The target is a DUF3349 domain-containing protein from Planctomycetota: MADDKTPEGNEVPDGAAGFPLIPPELGVHPLLLAVLHAYVFLDGSEPNIVNPAAADEAMEYLITYLQRLGGAELRRVKEDLATLAAFGKDEGWPKHAVRFLQDFLNANEIGRTP

The starting antibody Fv, with its heavy chain (HC) and light chain (LC) each numbered sequentially: VH: EVKLEESGGGLVQPGGSMKLSCAASGFTFSDYWMDWVRQSPEKGLEWVAEIRDEKNNYAIHYAESVKGRFTVSRDDSKSSVYLQMNSLRAEDTGIYYCSGFPEDYWGQGTLVTVSA VL: QVVLTQSPGIMSASPGEKVTITCSASSSVFMVYWFQQKPGTSPKLWIYSTKNLASGVPARFRGSGSGTSYSLTISRMEAEDAATYYCQQEYSYPYTFGGGTKLEIK

Computed backbone of the complex, before any changes:
């Protein structure tokens, strides 16, 4: 789309991390995409773009709400993350981006049995 | 059940050539990106090269220290990745491992010794 | 060309001691990987994506960090933890490893 917003099309400061725009055809839940975009910006941006202490606090809130996932919702998120990881690998994304998607839930202790 | 088996190492004189092989089994090799990593007592672990899958047009990247001297290649029909090493130097001495992505499988390594 | 500097290069710990190994990057990386290696064996993935324990890794291990500063911590040293630990980045080419930390048991 010629008019699509992309990270390169915005005034994005050097050192800001971005999650790419994902085609709607993948069927990935849009709330998951929104959370991933925010998380990547907070976690991956350089300290001169995002204050590390503020980022840690914001991500803690995101993770707190994500830990409420269970049952069918958690299963859907797992499936969507797997779809995204496969898509990213096929698109030739950097290894760290693919690994981030593969490991997102486990890295944040989401969906672990008590 | 997963195996990565490197072979082809040995003793070679400076300026010589050698080709390493890595045979894979127990996973769908054609879906994997493959790397060569080497290890020496002096320099520790050093990434050497990466070759991606067909969907990525077999894109290749090299460490600066080996560009122009080493060529990585793969044969998906044989589930194998190769490292052609030319103009070998003493600093190329080490154990050479192949490893996979997205699952981190590592072979046992093959020793390359470059000595007069 | 991201340089990973591990500290210390070598250390000893008694059983039950807390151990911390650091990995400092010359520029921001998104995450690091940690490998454990014992003599005569190939490196094993130990901690992936900064914080995740690989399969079979004891819960006493923990990874943390962000940006340029990462660490591997053992809450209580065990004899079997004696090994060399390497950090790795896959954020930018060329991929690089730290110089390693040799951990010995007292």

All structures and binding outcomes here are computed predictions, not measurements.

What does LC F30→Y, in CDR-L1, do to the starting design, our first reference?

Result: The modelled interface is essentially unchanged, and F30 stays. The phenylalanine rests against target D43, G44, H96 and F100. Tyrosine adds a hydroxyl to the ring and keeps only G44 and F100, which suggests that some of this packing is dispensable.

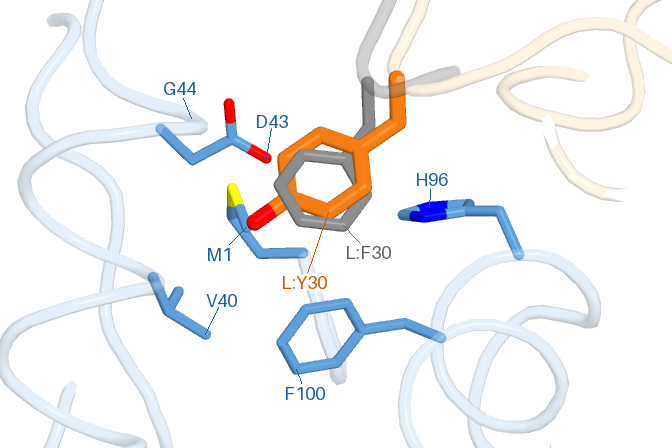
LC F30→Y, with the old side chain in gray, the new one in orange and target residues, including D43, G44, H96 and F100, in blue. Only one of the repeated predictions is pictured each time, with dashes for its possible hydrogen bonds; the text follows the consensus of the predictions, so the two can differ.

What happens when HC D31→G removes a side chain from CDR-H1?

Result: The design is level with the reference, which keeps D31. Aspartate and glycine both hydrogen-bond to target K89 through their backbone, so this contact appears to need no side chain.

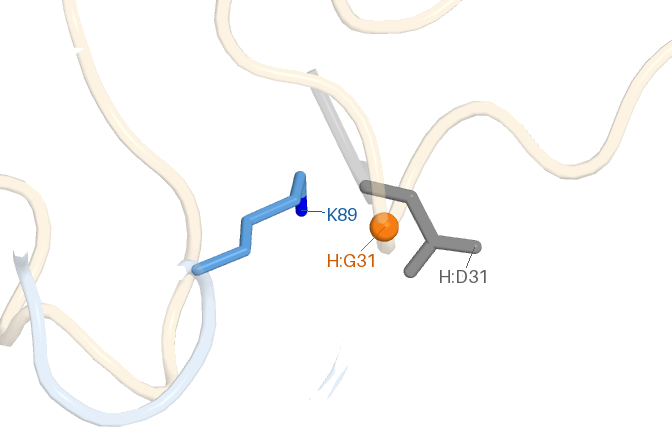
HC D31→G beside target K89.

How does HC D35→Y, an aromatic ring in place of an acid in CDR-H1, fare?

Result: The modelled interface improves, and this design becomes the reference. The aspartate forms a salt bridge with target K95, whereas tyrosine hydrogen-bonds to that lysine and lies against it. Elsewhere, HC R52 gains a hydrogen bond to the backbone of target W93, and the backbone of HC P102 loses its bond to target R99.

Lysine has a long hydrocarbon stem beneath its charge. Tyrosine may suit it by engaging both parts, while LC E90 still supplies a countercharge.

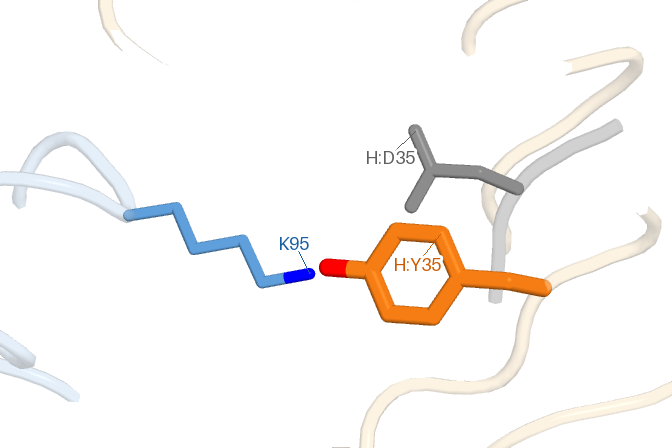
HC D35→Y beside target K95.

With HC Y35 in place, what follows from the framework substitution LC Y48→T?

Result: The design is superior by the score and is carried forward. Tyrosine leans on target D103 and hydrogen-bonds to N106; the smaller threonine hydrogen-bonds to D103 and touches R99. The backbone bond from HC P102 to target R99 returns, and LC F30 and M31 gain contact with target G44 and H96, respectively.

There are losses too: LC N52 gives up its bond to the backbone of target A107, LC E90 its salt bridge to R99, and LC Y95 its contact with K95. A short polar side chain may fit better beside R99 and D103, though so much shifts that the cause is uncertain.

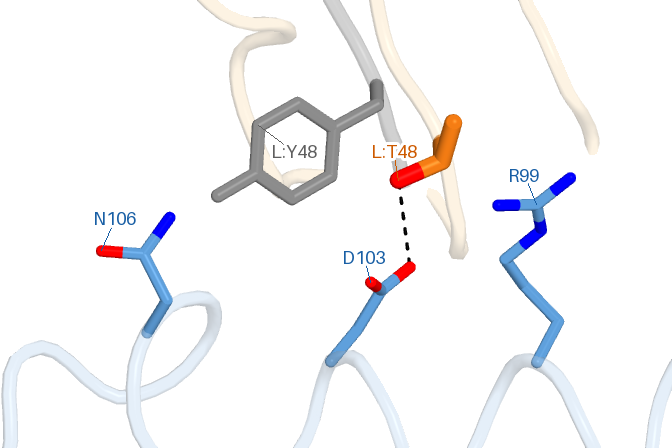
LC Y48→T with target R99, D103 and N106.

What is the effect of LC Y91→T, which trades a ring for a small side chain in CDR-L3?

Result: The modelled interface holds steady, and the reference stands. Tyrosine sits against target H96, which threonine only grazes, and LC F30 loses contact with target F100. Neither loss seems to matter much.

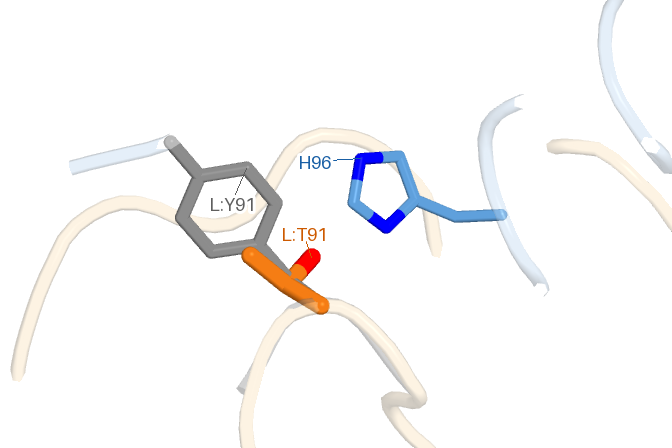
LC Y91→T beside target H96.

And what of LC Y91→F, which keeps the ring and drops the hydroxyl?

Result: It is comparable by the score, so Y91 remains. Phenylalanine meets target H96 as tyrosine does, suggesting that the hydroxyl adds little.

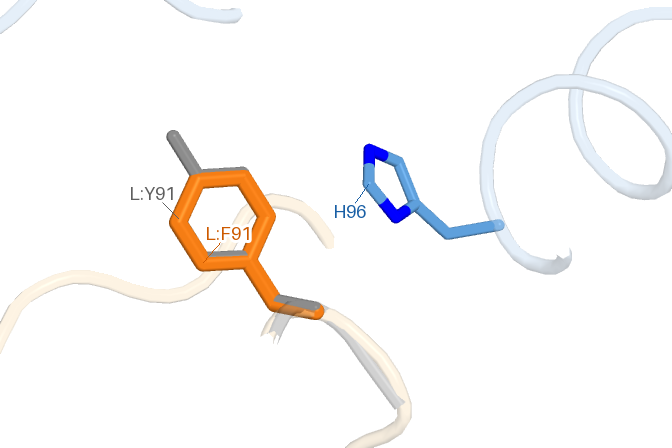
LC Y91→F beside target H96.

Where does LC Y33→N, a small amide in place of a CDR-L1 ring, take the design?

Result: The modelled interface improves, and N33 joins HC Y35 and LC T48 in the reference. Both side chains lie against target R99, so the direct contact does not explain the gain. Around it, LC E90 recovers its salt bridge to target R99 and LC Y95 its contact with target K95. HC N56 moves a hydrogen bond from the backbone of target G92 to that of D90, HC F101 leaves target K89, and HC P102 loses its backbone bond to R99. One reading is that less bulk lets the neighbouring binder residues settle around K95 and R99.

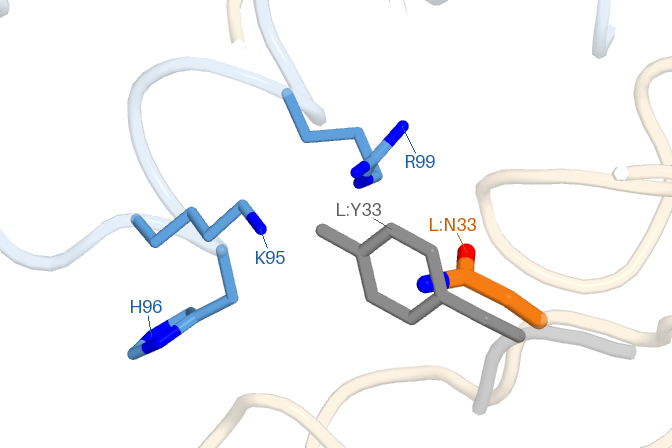
LC Y33→N with target K95, H96 and R99.

What comes of lengthening an acid in CDR-H2 with HC D53→E?

Result: There is no appreciable change, and D53 is kept. Either acid forms a salt bridge with target K89 while sitting near the like charge of target D90, so attraction and likely repulsion both persist. HC N56 loses its bond to the D90 backbone at no evident cost.

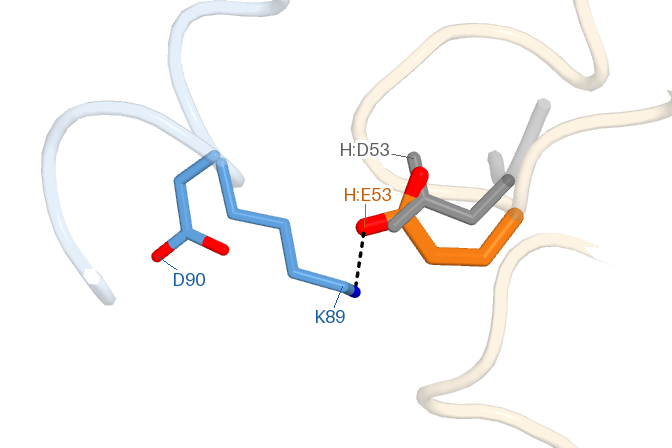
HC D53→E with target K89 and D90.

How does the interface respond to HC R52→S, one position earlier in that loop?

Result: The modelled interface deteriorates, and the reference keeps R52. Arginine hydrogen-bonds to the backbone of target loop residues G92 and W93, while serine makes no lasting contact. HC Y35 also loses its packing with target K95, and LC N33 and T48 lose theirs with R99.

New contacts from HC W33 and N56 to target G92, and a salt bridge from HC E50 to K95, do not compensate. Arginine's reach and hydrogen-bond donors probably anchor the target loop in a way that serine cannot.

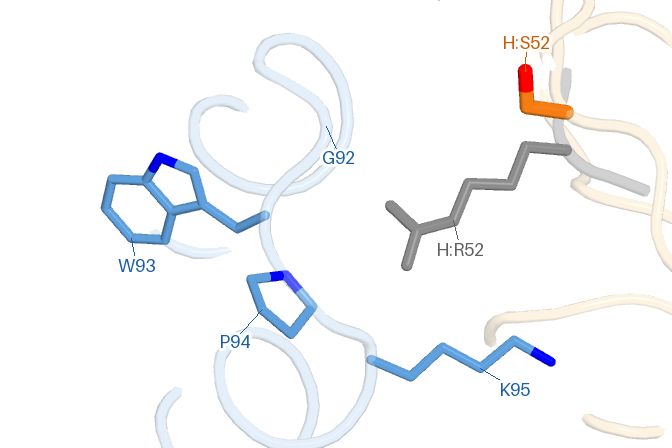
HC R52→S with target G92, W93, P94 and K95.

What if LC F30→K puts a positive charge in CDR-L1?

Result: The design ties with the reference and is set aside. In place of the ring's contacts with target D43, G44, H96 and F100, lysine merely brushes G44 and forms no salt bridge with D43. LC M31 picks up H96, which may offset part of the loss.

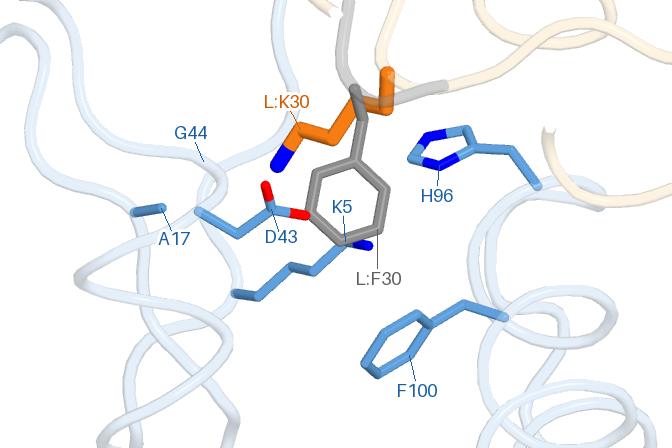
LC F30→K with target residues including D43, G44, H96 and F100.

How does the longer amide of LC N33→Q compare?

Result: The two are about equal by the score, and N33 stays. Glutamine preserves the contact with target R99. LC M31 gains target H96, while LC T48 loses R99 and LC N52 loses N106. There appears to be room for either amide.

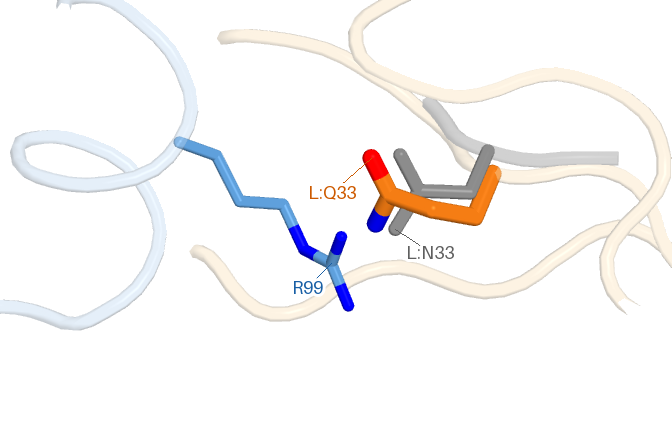
LC N33→Q beside target R99.

What does replacing a CDR-H3 proline, through HC P102→T, bring?

Result: The modelled interface neither improves nor deteriorates, so proline remains. Proline touches target K89, whereas threonine makes a backbone hydrogen bond to target Q102, which HC F101 now also contacts. This looks like an even exchange.

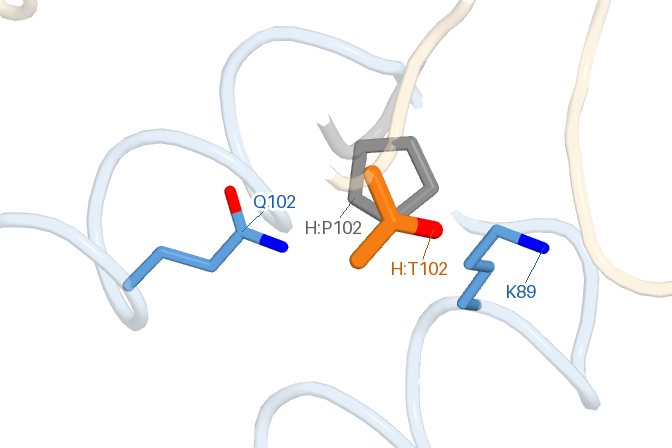
HC P102→T with target K89 and Q102.

How does LC Y91→T behave now that the reference carries LC N33?

Result: Again it makes little difference, and Y91 is retained. Threonine scarcely reaches target H96, where the tyrosine rests. LC M31 gains contact with H96, and LC F30 loses target D43 and F100. This patch seems tolerant in both backgrounds.

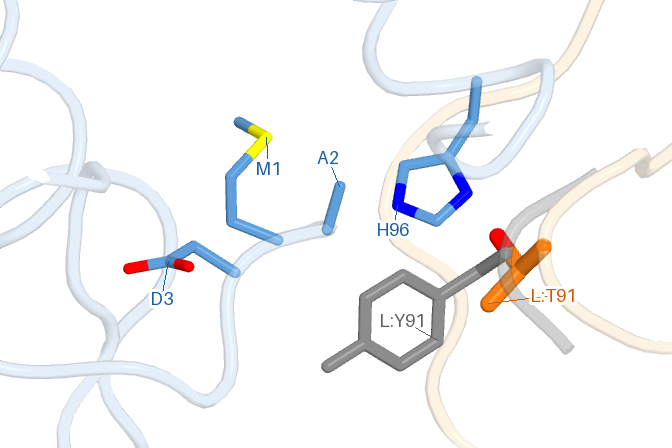
LC Y91→T with target M1, A2, D3 and H96.

And how does LC F30→Y fare on the present reference?

Result: By the score it is on a par, leaving F30 in place. Tyrosine keeps the contacts with target D43 and F100, loses G44 and H96, and hydrogen-bonds to D43. A new hydrogen bond need not be a net gain, since its partners could otherwise bond to water.

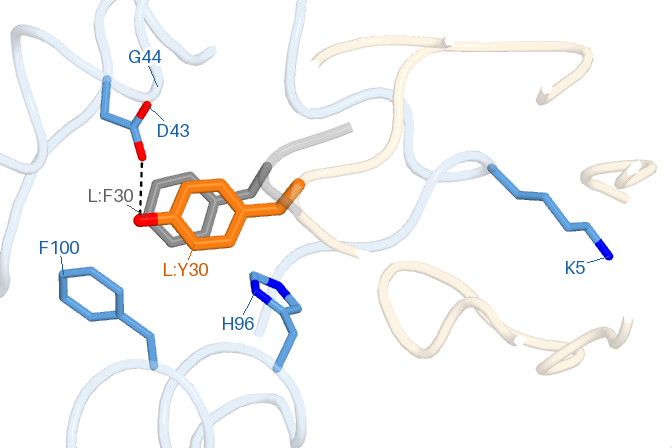
LC F30→Y with target K5, D43, G44, H96 and F100.

What happens when LC N52→K adds a charge to CDR-L2?

Result: The modelled interface is much the same, and the substitution is not kept. Both residues lie along target D103, N106 and A107, and lysine replaces the hydrogen bond to D103 with a salt bridge. The cost of stripping water from the charges may cancel their attraction.

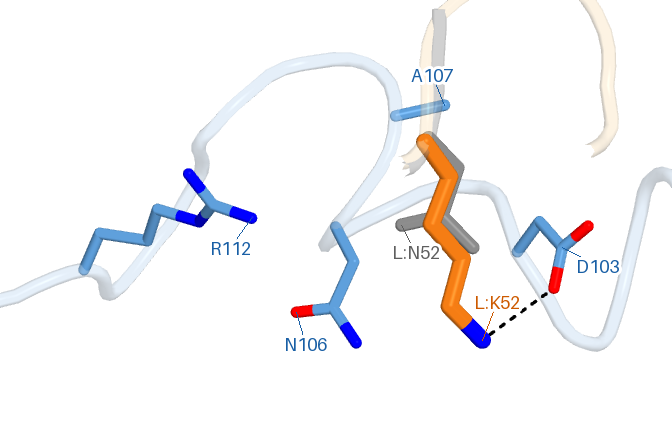
LC N52→K with target D103, N106, A107 and R112.

The best design overall carries HC D35→Y / LC Y48→T / LC Y33→N. It is far superior to the start by the score, and its interface is predicted with confidence: VH: EVKLEESGGGLVQPGGSMKLSCAASGFTFSDYWMYWVRQSPEKGLEWVAEIRDEKNNYAIHYAESVKGRFTVSRDDSKSSVYLQMNSLRAEDTGIYYCSGFPEDYWGQGTLVTVSA VL: QVVLTQSPGIMSASPGEKVTITCSASSSVFMVNWFQQKPGTSPKLWITSTKNLASGVPARFRGSGSGTSYSLTISRMEAEDAATYYCQQEYSYPYTFGGGTKLEIK

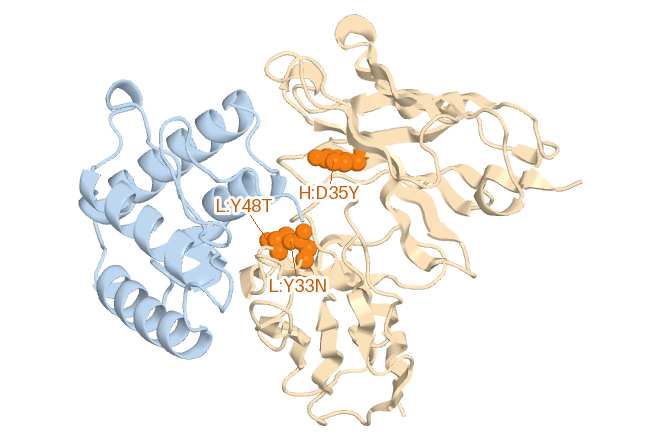
The final complex, with the target in pale blue, the binder in pale orange and the side chains that differ from the start as orange spheres.

What, then, does this target want from a binder? The predictions favor close complementarity around its helical residues K95, R99 and D103. That means tyrosine at HC 35 against K95, an amide at LC 33 against R99, and a small threonine at LC 48 that spans R99 and D103. In the final model, LC E90 and HC D104 supply countercharges to this basic patch and HC W33 and F101 supply aromatic packing, though these positions are untested.

At the target's G92–W93 loop, the predictions favor the long hydrogen-bond donor of HC R52, and shortening it to serine is the change to avoid. LC 30, 52 and 91 and HC 31, 53 and 102 tolerate the substitutions tried without benefiting. For predicted binding, it also seems best to avoid bulky tyrosines at LC 33 and 48, and not to assume that a salt bridge beats a well-placed neutral side chain.